The target is a DUF4237 domain-containing protein from Streptosporangiales.

Target sequence: MDELSARLEYLMSGLNFVTTFGLLPLPAGTSLEGAEAAIVQVYPEAELTGPRRTDATEVWEEIDHAFAYRGDPSGGSGMELTDAQEAELRELQDRYRVYVREFMEPVSVIYAGGCRGLPGYPVFWGYRLLILNPTREGLLLFGDASD

Starting minibinder sequence: NFFFSSGKNLEQFMKDLEQFKKLLFQLRQIRRGPTPELKKEFLKDYEQFMKDSKEDEEFQEFGKKLLKEFRKI

In silico complex, binder last:
């Protein structure tokens, strides 16, 4: 998933803003109490701040908002992409959604909140979401756009 | 998974992407307050980026646009 996130970062950045995306699977059965320790194995400076329970609706709303962002008055316009790059972007965004959906089972518990120490810096928008499962892999997903 | 169209490995792409993102942040700072020191640092890093990403058409094209924006300041 590093490949997917890095390519999204390139295609979705603009001349006046930078995007960051990340997808980190967590060990099977990772609890909320253990999530920070699991994240620290990849991002040593990570610190969860104020996790709150939420649901799949917020996850899809954050992803949809992020994927529709092509700049705003304060951030400038996004890159002009070729037709081939636009097609690639849509394919990558579809793969991102498919991957995230695989972590959403009825038993999954979803948290939103802050997480310091990750790549990126939310200025225009950002999300930090945890999808945890008592018996299967969890997922940390994050994204942001910064000036 | 690897990038299928270029043959470029992931590690090299992520290295080039990091340099590219640094240039974007530098350009933003220059727009907020241009100084000779900031402009000189940008051009030094720009030259290194274009050299390191010489074989990547996408980064080369983006780099040309980035220099054009710099010159408007």
């Amino acid at each position: 998933m590093d490949e997917l996130s890095a390519r999204l970062e390139y295609l979705m950045s603009g001349l006046n803003f930078v995007t960051t995306f990340g997808l980190l699977p967590l060990p099977a059965g990772t609890s909320l109490e253990g999530a920070e320790a699991a994240i620290v194995q990849v991002y040593p400076e990570a610190e969860l701040t104020g996790p709150r329970r939420t649901d799949a609706t917020e996850v899809w709303e954050e992803i949809d908002h992020a994927f529709a962002y092509r700049g705003d008055p304060s951030g400038g316009s996004g890159m002009e992409l070729t037709d081939a790059q636009e097609a690639e972007l849509r394919e990558l965004q579809d793969r991102y959604r498919v991957y995230v959906r695989e972590f959403m089972e009825p038993v999954s518990v979803i948290y939103a909140g802050g997480c310091r120490g990750l790549p990126g810096y939310p200025v225009f928008w950002g999300y930090r979401l945890l999808i945890l499962n008592p018996t299967r892999e969890g997922l940390l997903l994050f994204g942001d756009a910064s000036d | 998974n690897f990038f299928f169209s270029s043959g470029k490995n992931l590690e090299q792409f992520m290295k080039d992407l990091e340099q590219f993102k640094k240039l974007l942040f530098q350009l933003r700072q220059i727009r907020r307050g241009p100084t000779p020191e900031l402009k000189k640092e940008f051009l030094k890093d720009y030259e290194q980026f274009m050299k390191d990403s010489k074989e990547d058409e996408e980064f080369q094209e983006f780099g040309k646009k980035l220099l054009k924006e710099f010159r408007k300041i």

Nothing here has been assayed; all structures and effects on binding are computed predictions.

The first step makes L10G and E69D in the binder, whose L10 rests on target E3 and E69 on target L15. Predicted binding is diminished, and the starting design remains the incumbent. The mutant cannot be placed reliably on the target. Glycine may loosen helix 1 and aspartate may fall short of L15, but these effects cannot be separated.

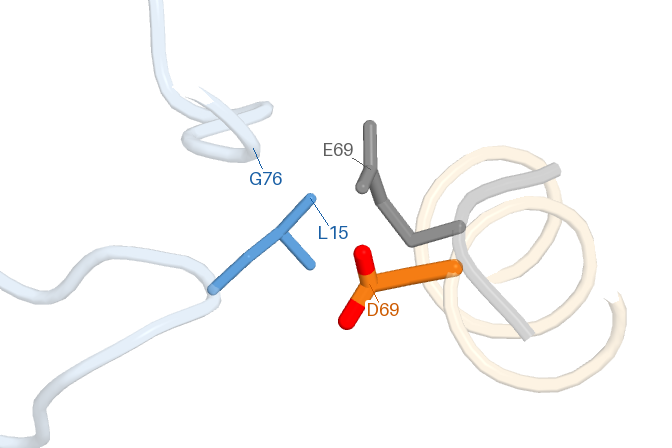
Binder E69D, with the old side chain gray, the new one orange, and target L15 and G76 blue. Each close-up shows one of several predicted models, with close polar atoms joined by dashes; the discussion ignores those that don't recur across predictions.

Next come F2N and F62M. Binder F2, in a loop, grazes target E3, while F62 in helix 3 lies against target L15 and M79. Modelled binding is judged about equivalent, so the incumbent stays. M62 keeps both contacts and adds target Y10, suggesting that a flexible nonpolar side chain can replace the ring.

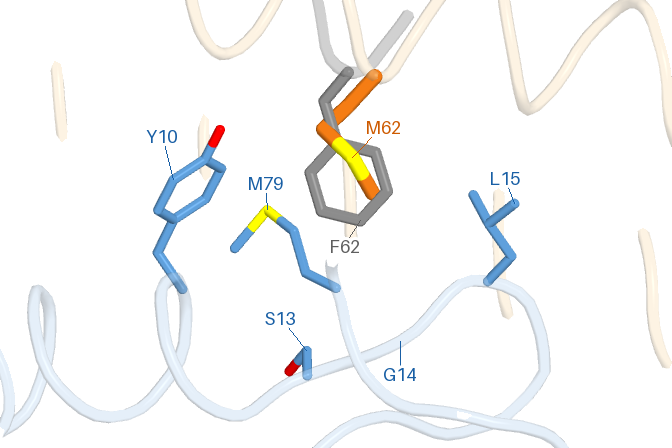
Binder F62M beside target Y10, L15 and M79.

The third step pairs L17E with E58F. Binder L17 contacts target A6 and Y10; E58 forms a salt bridge with target R7 and hydrogen bonds with Y10 and Q85. The variant is predicted to be a poorer binder and is dropped. Its placement is uncertain, but burying a charge and removing a salt bridge could each be costly.

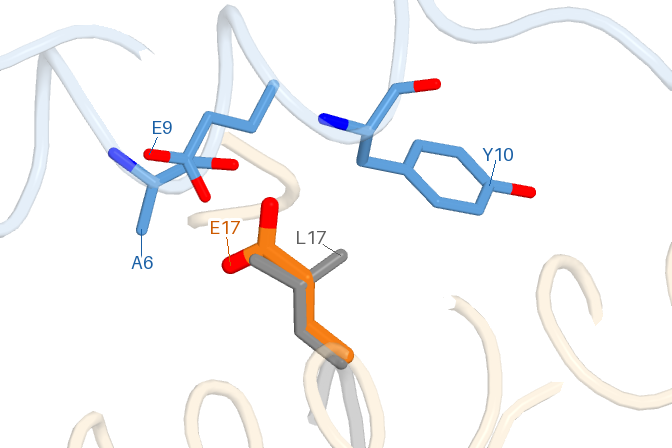
Binder L17E, overlaid on the earlier pose, with target A6, E9 and Y10.

M14D and K21R follow. Binder M14 skims target A6, whereas K21 pairs with target E9, lies against V18 and hydrogen-bonds to T20. Computed binding is weakened, and neither mutation is kept. With no dependable complex, the contacts offer no explanation.

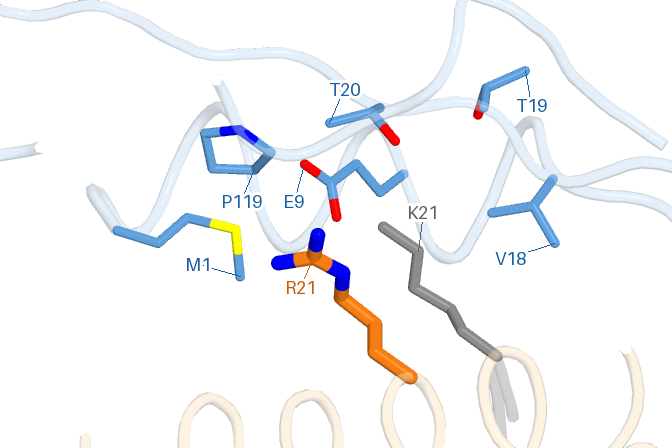
Binder K21R near target E9, V18, T19 and T20.

Step five introduces L24I and F25H in helix 1. Binder L24 touches target L15 and V18, and F25 has no steady partner. Against the incumbent, predicted binding is judged far better, and both mutations are carried forward. I24 lies along target G14, N16, F17 and V18, while H25 touches target D147 and hydrogen-bonds to its backbone. The branched side chain may fit this stretch more closely, and histidine offers a polar bond that phenylalanine cannot; either could drive the gain.

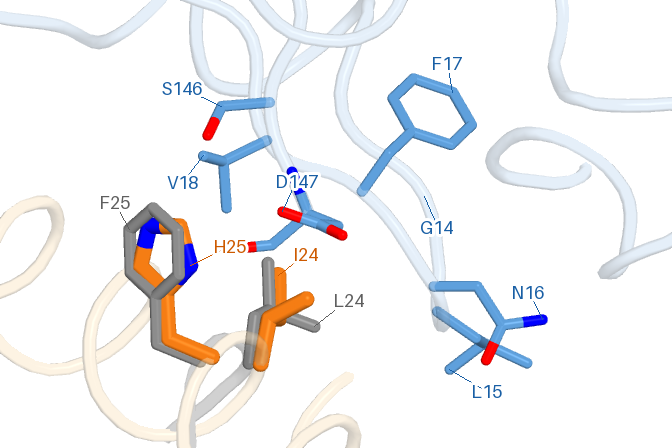
Binder L24I and F25H with target G14 through V18 and D147.

The sixth step combines F2S, M14F and F62I. Binder F2 and M14 only brush target E88 and A6, respectively, and F62 rests on target M79. The variant is expected to bind less well and is set aside. F14 spreads over target M1, D2, E3 and A6, I62 shifts to target L15, and binder H25 loses its packing against target D147. The added contacts apparently do not make up for those lost.

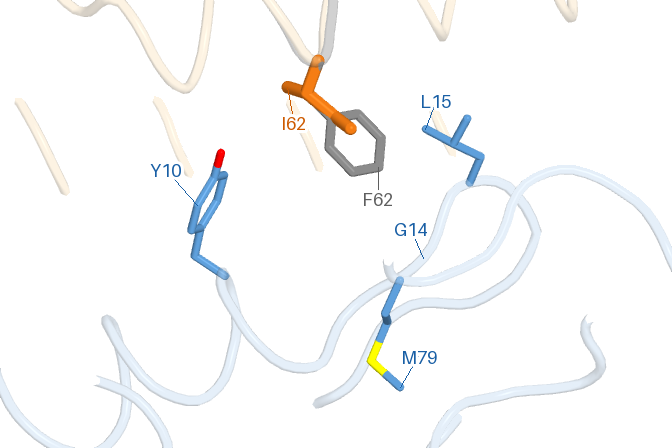
Binder F62I among target Y10, G14, L15 and M79.

L17R, R28K and R32N come next. Binder L17 sits against target A6, E9 and Y10, and both arginines form salt bridges with target D147. Predicted binding is greatly diminished, leaving the incumbent in place. No trustworthy arrangement emerges; a charge at the tightly enclosed position 17 and weaker pairing with D147 are both plausible causes.

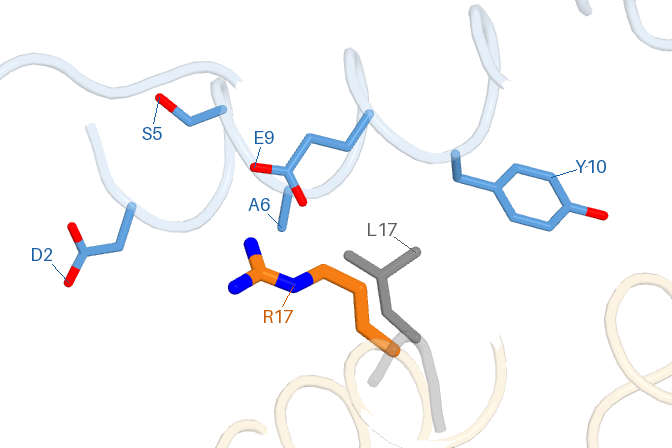
Binder L17R near target A6, E9 and Y10.

Step eight joins R28K to F62Y, altering the binder's partners of target D147 and M79, respectively. Modelled binding is judged worse, and the pair is discarded. Y62 still meets M79. K28 touches D147 without a salt bridge, and that target residue also loses its bridge to binder R32 and its packing with binder H25. This collective loosening is a possible cause.

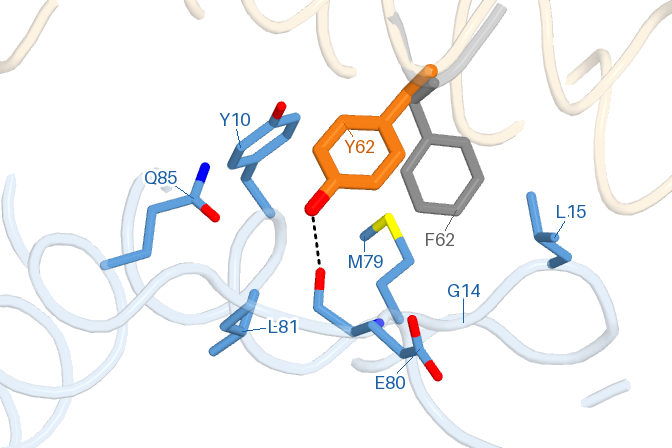
Binder F62Y with target Y10, L15, M79 and Q85.

The ninth step makes F3I, F13Y and F62Y. Binder F3 grazes target E3, F13 contacts target A6, R7 and Y10, and F62 contacts target M79. The variant is predicted to be a better binder and becomes the incumbent. I3 has no stable contact, Y13 gives up target Y10 but hydrogen-bonds to target R7, and Y62 bonds to the backbone of target L15. The hydroxyls plausibly add polar anchors to aromatic packing, although the previous step shows that F62Y does not guarantee a gain.

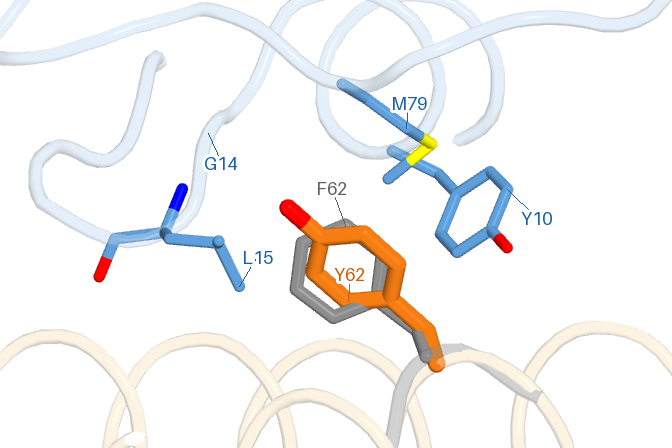
Binder F62Y with target Y10, G14, L15 and M79.

F4L and F20M follow. Binder F4 touches target E3, and F20 lies on target Y10 and M79. Computed binding is enhanced, and both mutations are retained. Binder L4 keeps E3, and M20 keeps only Y10. Binder Y62 now reaches target Y10 and the backbone of S13 and G14, although binder R28 loses its salt bridge. Methionine may leave Y62 room to settle, but its effect is not isolated.

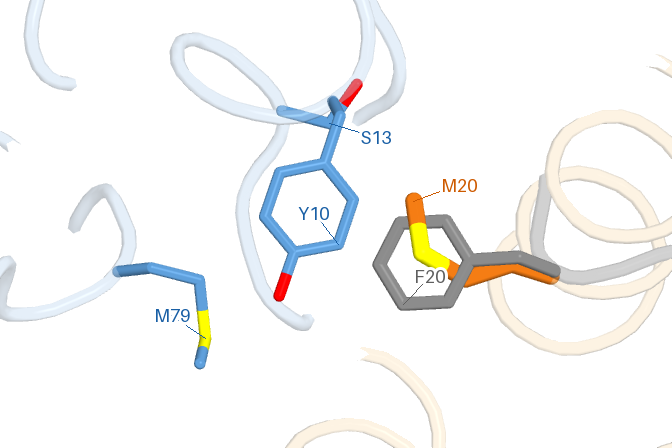
Binder F20M beside target Y10, S13 and M79.

Step eleven tries I24T and E58Y. Binder I24 covers target N16, F17 and V18, while E58 engages target R7, Y10 and Q85. Against the incumbent, predicted binding is judged far worse, and the variant is dropped. T24 loses F17; Y58 contacts target Y10, L11, M79, L81 and Q85 but forfeits the R7 salt bridge and Q85 hydrogen bond. Broader packing seems not to offset the lost charge pair and the smaller, more polar residue at 24.

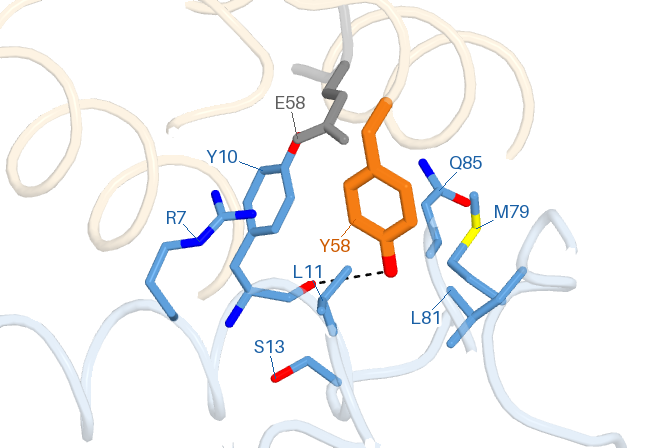
Binder E58Y among target R7, Y10, L11, M79, L81 and Q85.

Next are N1E, K21Y and E58L. Binder N1 hardly meets target E3, whereas K21 and E58 form salt bridges with target E9 and R7, respectively. The variant is expected to be a far poorer binder and is not kept. It has no well-defined placement, perhaps because both charge pairs disappear together.

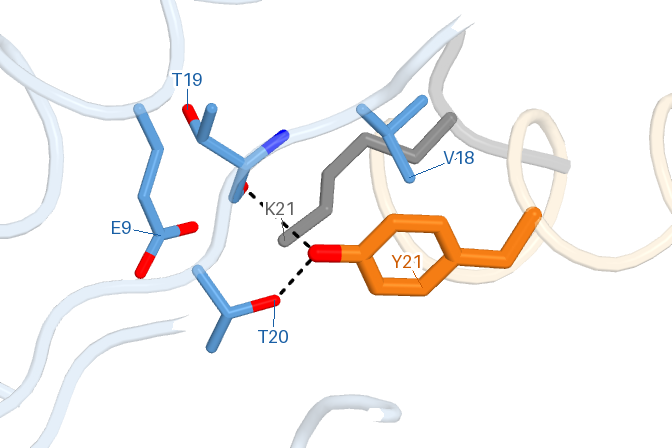
Binder K21Y with target E9, V18, T19 and T20.

Step thirteen couples R31D with E58N. Binder R31 lightly touches target L15 and N16, and E58 holds target R7, Y10 and Q85. Modelled binding is sharply diminished, so the incumbent stands. The complex is too uncertain to read. Neutral asparagine cannot form the salt bridge, which may matter, though the new aspartate could also contribute.

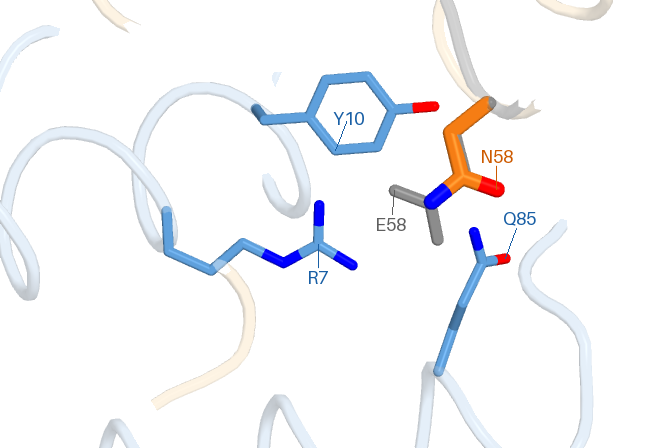
Binder E58N, overlaid on the earlier pose, with target R7, Y10 and Q85.

L17G, E58M and K65V then alter three binder positions: L17 against target A6, E9 and Y10, E58 paired with target R7, and K65 on target M79. Predicted binding is judged far worse, and all three are discarded. No reliable geometry results. Glycine probably costs packing and helix stability, while methionine removes the charge facing R7.

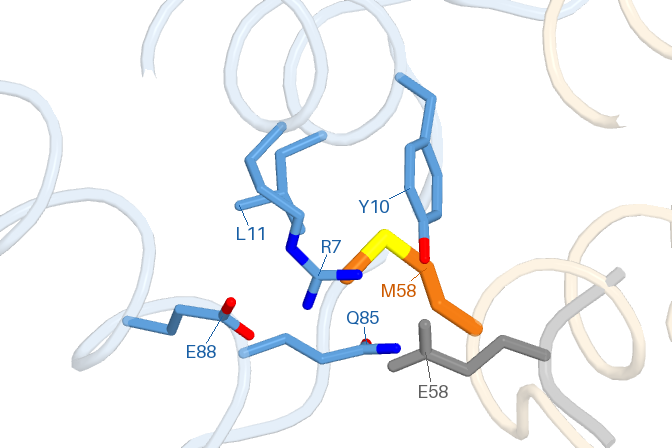
Binder E58M near target R7, Y10, Q85 and E88.

Step fifteen makes I3K and Y62M. In the incumbent, I3 touches target E3, and Y62 contacts target Y10, L15 and M79 and bonds to the S13 and G14 backbone. The variant is predicted to bind roughly on par, and the incumbent is kept. K3 has no lasting partner and M62 only skims Y10 and L15. The contacts do not explain this tolerance, which suggests that the tyrosine's hydrogen bonds are dispensable.

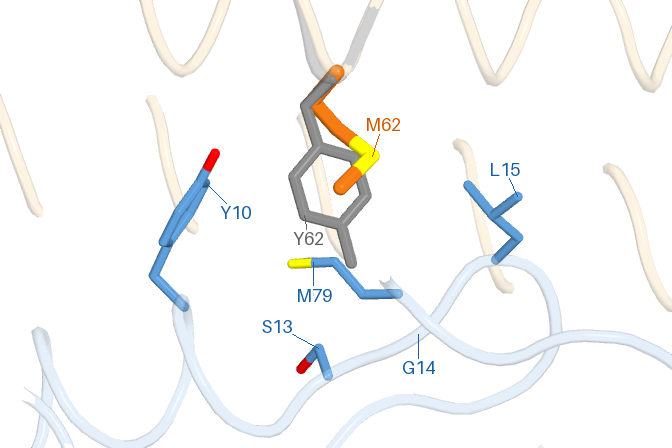
Binder Y62M with target Y10, S13, G14, L15 and M79.

Step sixteen introduces I3Y and L27R. Binder I3 rests on target E3, and L27 grazes target L15. Computed binding is diminished, and neither mutation is adopted. Y3 reaches target E3 and R7, and R27 hydrogen-bonds to target N16 and the L15 backbone, while binder E69 loses L15. The new bonds may not repay the cost of stripping water from arginine, but the cause is unclear.

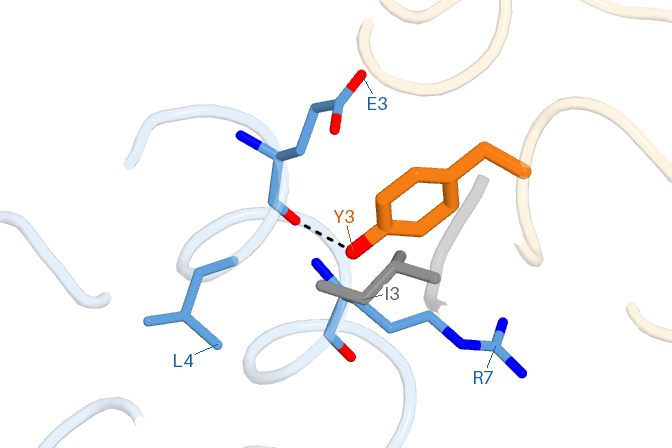
Binder I3Y, with the old binder overlaid on the new pose, near target E3, L4 and R7.

The best design is therefore that of step ten, carrying F3I, F4L, F13Y, F20M, L24I, F25H and F62Y. It is predicted to bind far better than the starting design, through a confidently modelled interface.

Final sequence: NFILSSGKNLEQYMKDLEQMKKLIHQLRQIRRGPTPELKKEFLKDYEQFMKDSKEDEEFQEYGKKLLKEFRKI

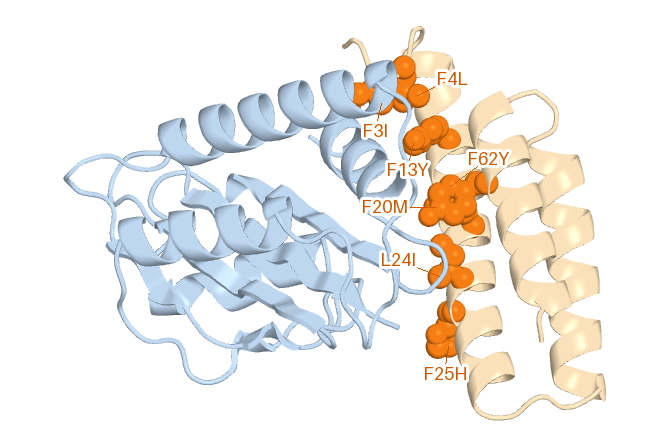
The final complex, with the target pale blue, the binder pale orange and the mutated side chains as orange spheres.

The predictions favor a binder that surrounds nonpolar packing with complementary charges, although every mutation was tested alongside others. The charges are binder E58 facing target R7, K21 facing target E9, and R28 and R32 near target D147. Packing is best served by leucine at binder position 17 and methionine at 20, both against target Y10, and by isoleucine at 24 against target N16 to V18. Rings that can hydrogen-bond suit binder positions 13, 25 and 62, though methionine appears tolerable at 62.

The predictions disfavor variants that replace binder E58 or K21, put a charge or glycine at 17, put threonine at 24, or shorten the arginines near target D147. Extra contacts from bulky residues at binder positions 3, 14 and 27 are not in themselves a sign of better predicted binding.